Side-chain chemistry of a minibinder against a glycerol operon regulatory protein

How do you cover exposed hydrophobic side chains when charged groups sit right beside them? That is the problem at this site on the glycerol operon regulatory protein from Nocardiaceae, where helices and loops mix leucine, valine, isoleucine and tyrosine with aspartate, glutamate and arginine. Every structure and outcome below is a computational prediction, and none has been tested experimentally.

Target sequence: MAATDEPRSGARAVDRAIAVLNCFDGDDPELSVSELAQQTGLPVSTTHRLLQALVRGRLLEQDRANDRYRIGHGLASLARPALTRLGLDSAAPHLYALAANIRISVTLSVPDSRDALTVFQARPPVSFCPNQIPRPRRPLRSSAAGHALLAFSPVDRLIESYATRNESDTPAAADLDRVRRAGFAVEVIDSDDPIRSVAVPIVGPGRQVRGALCVQARSARLDTELMRSILPPMRHIANRIGPLLHAEPDTAA

Starting binder, 65 residues in three helices: SPAMDRMWYRIAKLIIRYRNNPEQLLRELQRLLRVTKDPAQRAMIQRAMRISQKLIREERRRRGE

Co-folded model of the target and the binder:
Amino acid sequence: MAATDEPRSGARAVDRAIAVLNCFDGDDPELSVSELAQQTGLPVSTTHRLLQALVRGRLLEQDRANDRYRIGHGLASLARPALTRLGLDSAAPHLYALAANIRISVTLSVPDSRDALTVFQARPPVSFCPNQIPRPRRPLRSSAAGHALLAFSPVDRLIESYATRNESDTPAAADLDRVRRAGFAVEVIDSDDPIRSVAVPIVGPGRQVRGALCVQARSARLDTELMRSILPPMRHIANRIGPLLHAEPDTAA
Amino acid sequence: SPAMDRMWYRIAKLIIRYRNNPEQLLRELQRLLRVTKDPAQRAMIQRAMRISQKLIREERRRRGE
């Protein structure tokens, strides 16, 4: 067996660097070389070389006191034009005003592959709790944000969402119909300390869903009474920012 | 419109029920199209059919057909 001729070794190195960066899409903001090697399945020496390159490129930063790595400021700079194209600069004041008004963090999510990707969070000036921030990615088919996005999507986007073999829970059509009629979706994330998430669609011109506006908190706090009080201002802000967002489906349409 | 929302729901039921069988989904959409007269409803069904056909062709290429 001859292992001397890899036709795309340069592309493989880039794929590996992307895999390392994607490890920071989880809950832990800092990771060691050992943790990164384990998560990517790469040898420690290979992982360390990739980390050195990413630090030199300012995509990662190294805390030399504990040899852990985190997303670098260079990556934040690269992301700015994409966030501007989404219309977040125009939407941000409305999202901060909503968070201040309801005193709970407000997040904005867009569809990205199989996930609802949170692209903005507005923390209230008071009453912030860490459990009000969702994980960066939540499944489209099982999250409140995902259901709000799917229930207001055209049928072609819905087919694409289900096109890949689905090994996780899939909403019943009746669930999406209920969300479509009610104008909001609710999820309880099961755990010892359950979190309730509420999402409304952000619908732009032409009745095209552009994103989902989400609020979450401990279920004991975000009860039915509080939900009823925050849904009207959530819907109001979603309607105000719908024309401001520019997230579009792919070119296949 | 309520009629368009009802058609959306009918199509969504087919999509979810046949998510693991895209050829059957396409057949069911064809049957639905045959009994649907309203041009806007027909356009919605046809859009779903076009995407389903695209996905079937992409799966065939992956399998080498």

Each design is compared with the parent sequence, meaning the best one so far. All mutations are in the binder.

1. Tyrosine 9 to glycine, in helix 1, is predicted to improve binding and is kept. The ring lies against target Ala173 and Asp177, whereas glycine only grazes Asp177. Binder Lys13 trades target Ala173 for a salt bridge to Asp177, binder Ile16 trades it for Leu176, and binder Arg19 leaves target Thr170. Removing the ring may let the helix settle more comfortably.

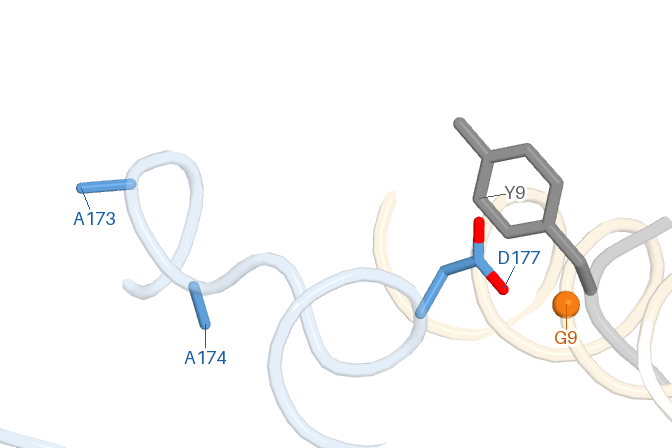
Tyrosine 9 to glycine near target Ala173, Ala174 and Asp177, with the old side chain gray, the new residue orange and the target's residues blue. The close-ups each come from a single predicted structure, whose polar contacts are dashed; some don't hold up in repeat predictions, and the text doesn't count them.

2. Proline 22 to leucine, in helix 2, outperforms the parent sequence in silico and is carried forward. Proline has no consistent partner, while leucine reaches target Ala163. The added hydrophobic contact is a plausible reason.

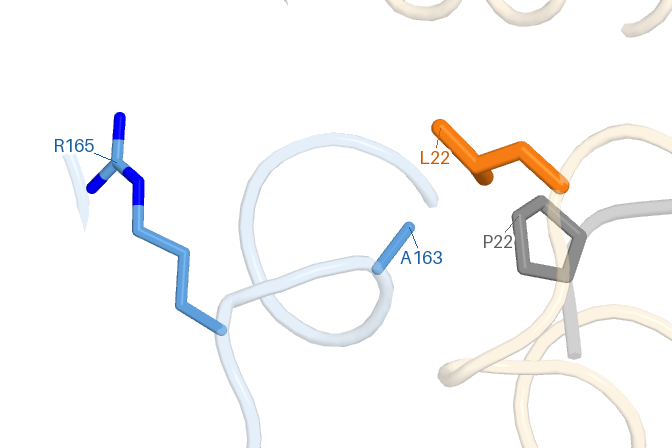
Proline 22 to leucine, with target Ala163 and Arg165.

3. Lysine 13 to asparagine in helix 1, with leucine 55 to proline in helix 3, is predicted to impair binding severely. The original residues only brush target Asp177 and Ile159, respectively, yet the variant cannot be placed reliably. Proline probably disrupts helix 3, though the two mutations are not separated.

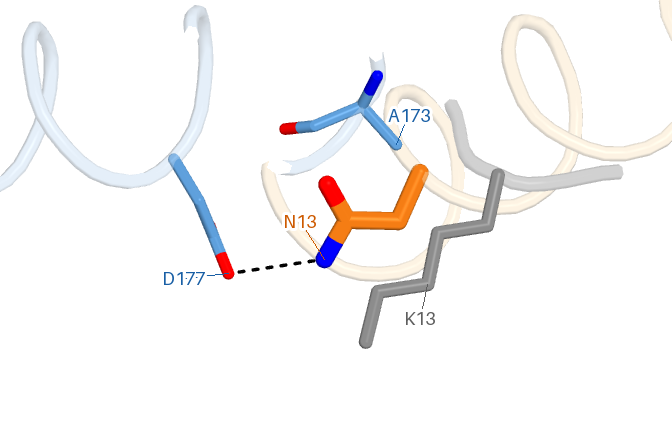
Lysine 13 to asparagine, with target Ala173 and Asp177.

4. Tryptophan 8 to valine, in helix 1, underperforms badly in silico. The indole nestles among target Leu150, Ala151, Leu158, Leu176 and Arg180 and hydrogen-bonds to the backbone of Ser153. With valine, no dependable binding mode emerges, presumably because its small side chain can neither fill that space nor donate the bond.

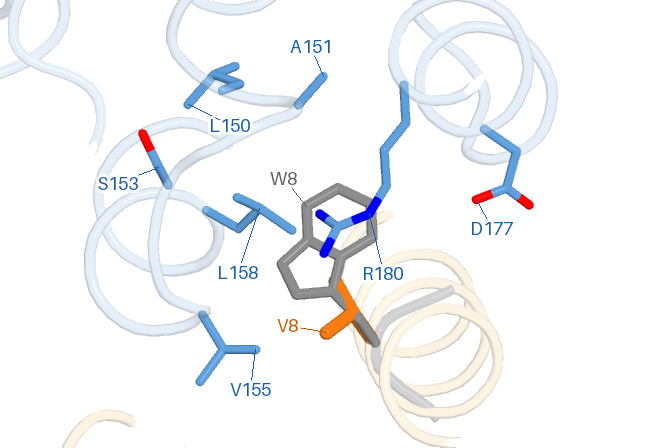
Tryptophan 8 to valine, overlaid on the earlier pose, with target Leu150, Ala151, Ser153, Leu158 and Arg180.

5. Lysine 13 to glutamate, paired with arginine 19 to lysine in the loop after helix 1, is predicted to impair binding. Position 13 goes from skimming target Asp177 to resting on Ala173. Binder Lys19 retains arginine's contact with target Tyr162 and adds Thr170. An acid near Asp177 could be unfavorable, or arginine's broader head may fit better, but neither mutation can be blamed alone.

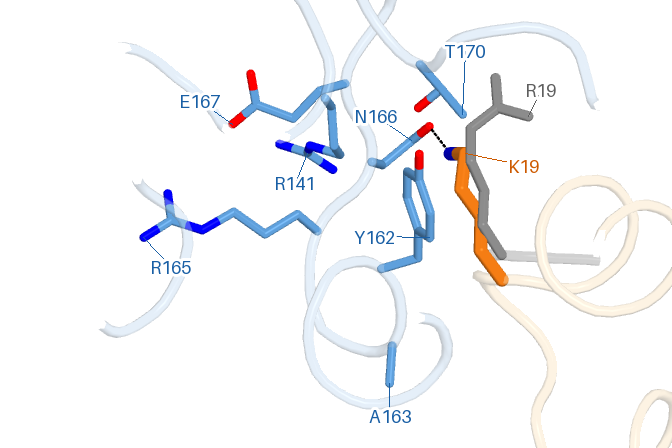
Arginine 19 to lysine, with target Arg141, Tyr162 and Thr170.

6. Aspartate 5 to lysine, in helix 1, underperforms by a wide margin in silico. A salt bridge to target Arg180 gives way to a glancing contact between two positive residues. Losing that charge complementarity is the likely cost.

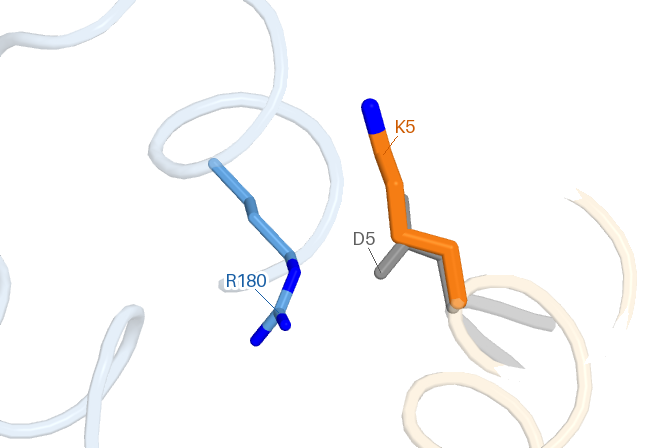
Aspartate 5 to lysine, with target Arg180.

7. Combining alanine 12 to glutamate in helix 1 with arginine 62 to methionine in helix 3 is predicted to impair binding greatly. In the parent sequence, Ala12 lightly meets target Leu158, and Arg62 sits near the similarly charged target Arg165. The variant has no trustworthy placement. Forcing a carboxylate against leucine may outweigh any repulsion relieved at position 62, although the pair leaves that unresolved.

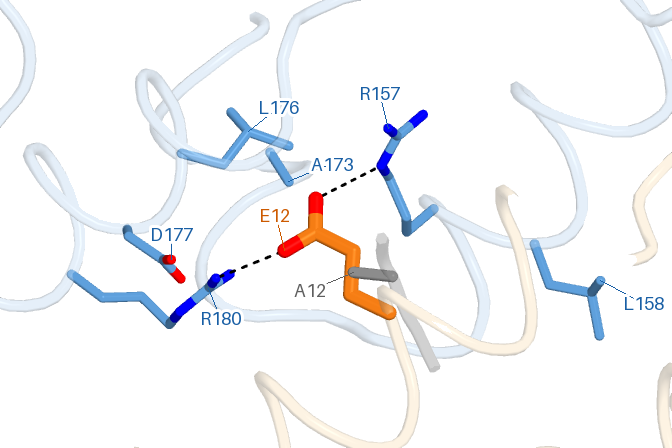
Alanine 12 to glutamate, with target Leu158, Leu176, Asp177 and Arg180.

8. With isoleucine 11 to tyrosine, in helix 1, the design underperforms heavily in silico. Both side chains rest on target Val155, so the contacts do not explain the drop. The larger, more polar ring may simply fit less well.

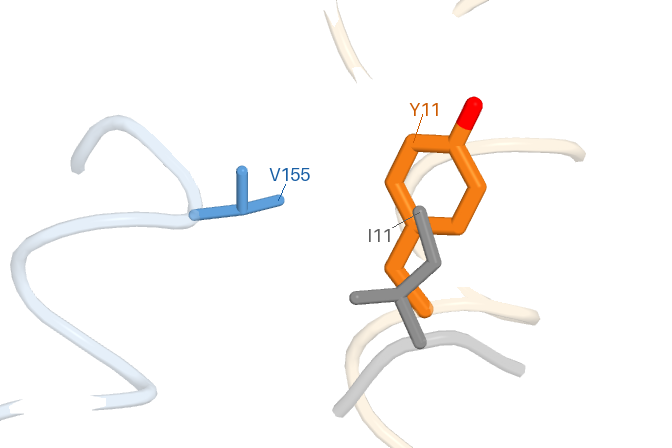
Isoleucine 11 to tyrosine, with target Val155.

9. Arginine 19 to leucine is predicted to impair binding sharply. Leucine removes a positive charge near target Arg141 and still meets Tyr162, but the binder shifts and its Ile16 loses contact with that tyrosine. The long, polar arginine apparently helps seat the binder despite the nearby like charge.

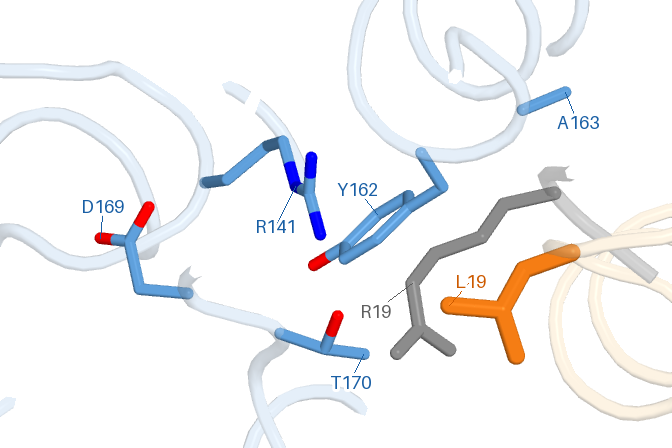
Arginine 19 to leucine, with target Arg141, Tyr162 and Thr170.

10. Alanine 48 to glycine and isoleucine 51 to lysine, both in helix 3, together outperform the parent sequence in silico, and both are kept. Alanine sits against target Val155, while glycine only skims Val155 and Ile159. Lysine preserves isoleucine's contacts with target Asp156 and Ile159 and adds a salt bridge to Glu160, as suits a hydrocarbon chain with a charged tip. Elsewhere, binder Arg19 gains a backbone-to-backbone hydrogen bond with target Thr164, binder Leu25 meets target Ile159, and binder Glu59 forms a salt bridge with target Arg165. Either mutation could contribute.

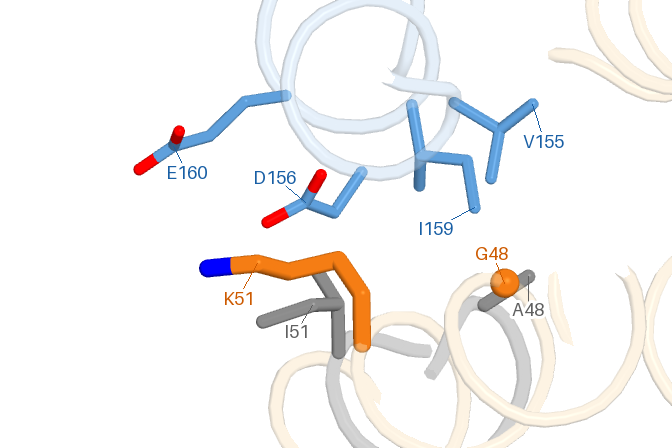
Isoleucine 51 to lysine and alanine 48 to glycine, with target Val155, Asp156, Ile159 and Glu160.

11. Isoleucine 11 to valine, with asparagine 20 to tyrosine in the loop, is predicted to impair binding severely. The parent sequence sets Ile11 against target Val155 and Asn20 against target Thr164, but the variant's position is uncertain. Valine may be too short, tyrosine too bulky, or both.

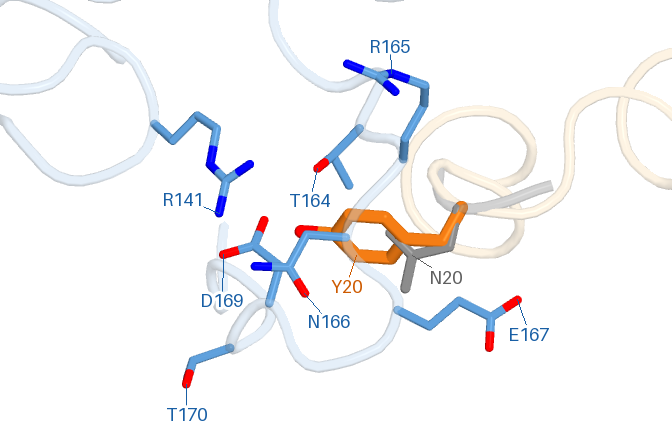
Asparagine 20 to tyrosine, overlaid on the earlier pose, with target Thr164, Arg165 and Glu167.

12. Lysine 51 to glutamine strongly underperforms in silico. The salt bridge to target Glu160 and the contacts with Asp156 and Ile159 disappear, and glutamine lies against Leu158 instead. The binder moves, and its Glu59 no longer rests against target Arg165. This suggests that a positive charge here helps align helix 3 in a way a neutral amide cannot.

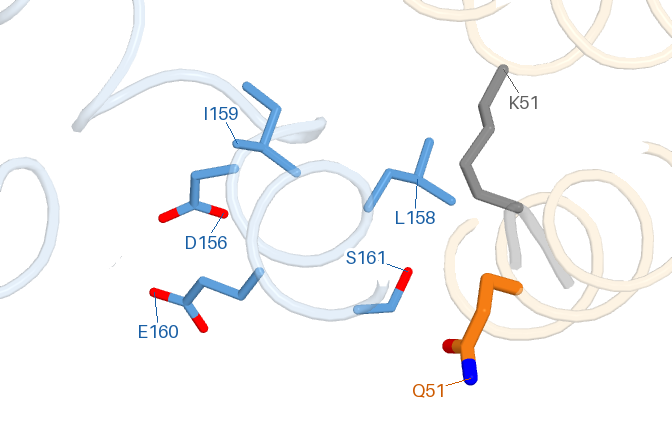
Lysine 51 to glutamine, with target Asp156, Leu158, Ile159 and Glu160.

13. Isoleucine 16 to valine, in helix 1, leaves predicted binding about the same and is not retained. Either residue reaches target Tyr162, so the extra carbon seems dispensable.

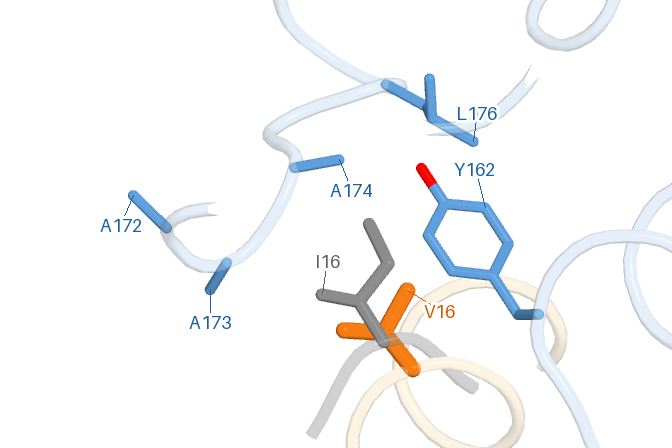
Isoleucine 16 to valine, with target Tyr162, Ala173 and Leu176.

14. Tryptophan 8 to threonine is predicted to impair binding drastically. Tryptophan here contacts target Ala151, Leu158, Leu176 and Arg180 and bonds to the Ser153 backbone, while the variant finds no convincing orientation. Threonine offers a hydroxyl but fares like valine, which points to a need for the indole's size and reach.

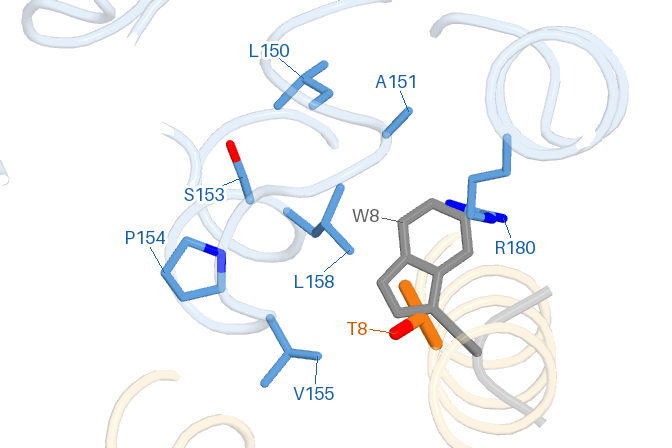
Tryptophan 8 to threonine, with target Ala151, Ser153, Leu158 and Arg180.

15. Arginine 47 to histidine, in helix 3, roughly matches the parent sequence in silico and is not adopted. Arginine lies along target Pro154 and forms a salt bridge with Asp156, whereas histidine only brushes Val155 and Asp156. Binder Trp8 picks up target Leu150. That gain may compensate, or the bridge may be worth little.

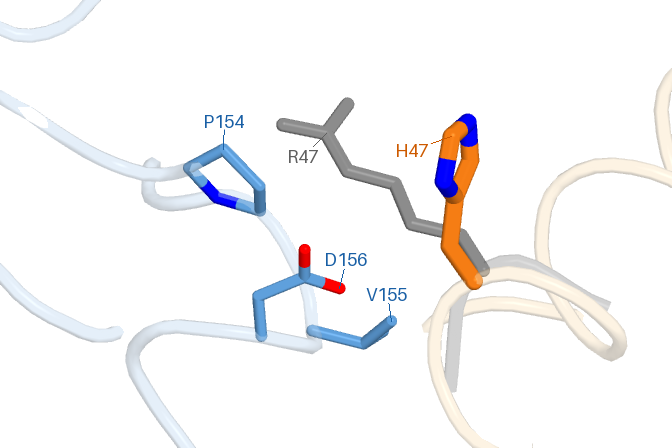
Arginine 47 to histidine, with target Pro154, Val155 and Asp156.

16. Isoleucine 15 to valine, in helix 1, has little effect on predicted binding, so the parent sequence stands. Valine keeps target Leu158 and Ile159 and exchanges Val155 for Tyr162. Binder Trp8 adds target Leu150, and binder Lys51 hydrogen-bonds to the backbone of target Ala252. The hydrophobic patch appears to accept either branched residue.

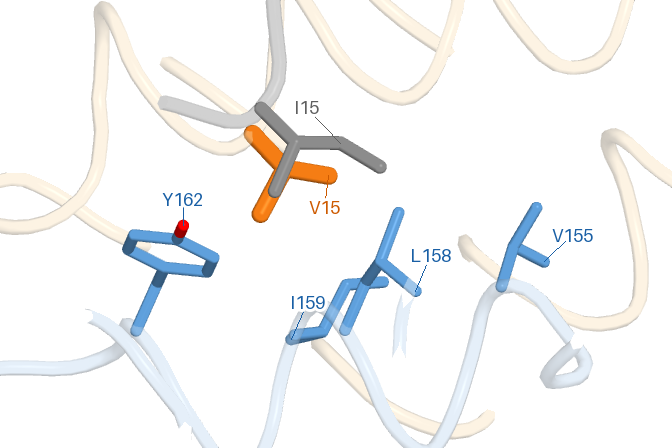
Isoleucine 15 to valine, with target Val155, Leu158, Ile159 and Tyr162.

The best of the series is design 10, which carries Gly9, Leu22, Gly48 and Lys51. It far outperforms the starting binder in silico, and its interface is modelled with confidence.

Final sequence: SPAMDRMWGRIAKLIIRYRNNLEQLLRELQRLLRVTKDPAQRAMIQRGMRKSQKLIREERRRRGE

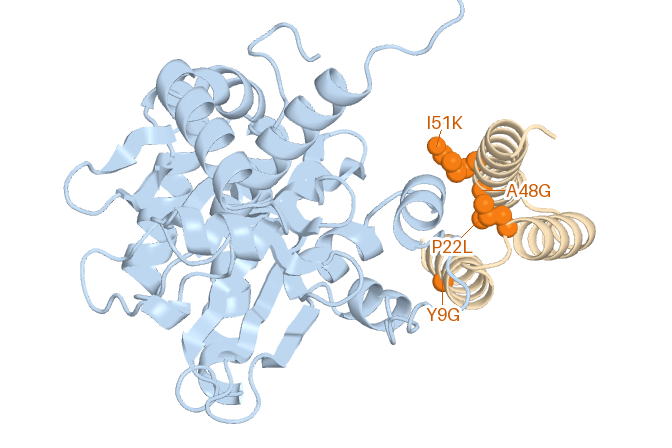
The whole final complex, with the target pale blue, the binder pale orange and side chains that differ from the start as orange spheres.

For this target, the predictions favor a hydrophobic center flanked by matched charges. In the center, they favor tryptophan at binder position 8 reaching target Leu158 and the Ser153 backbone, isoleucine at 11 on target Val155, and isoleucine or valine at 15 and 16 along target Leu158, Ile159 and Tyr162. Around it, they favor an acid at 5 facing target Arg180, lysine at 51 facing target Glu160, arginine at 19 on target Tyr162 and leucine at 22 on target Ala163. Glycine is preferred to tyrosine at 9 and is accommodated at 48 alongside Lys51, while the salt bridge from 47 looks optional.

The same predictions argue against shrinking the binder's Trp8, reversing the charge at 5, or placing tyrosine at 11, leucine at 19 or glutamine at 51. Proline within helix 3 and an acid at 12 also look risky, though that evidence comes only from paired mutations.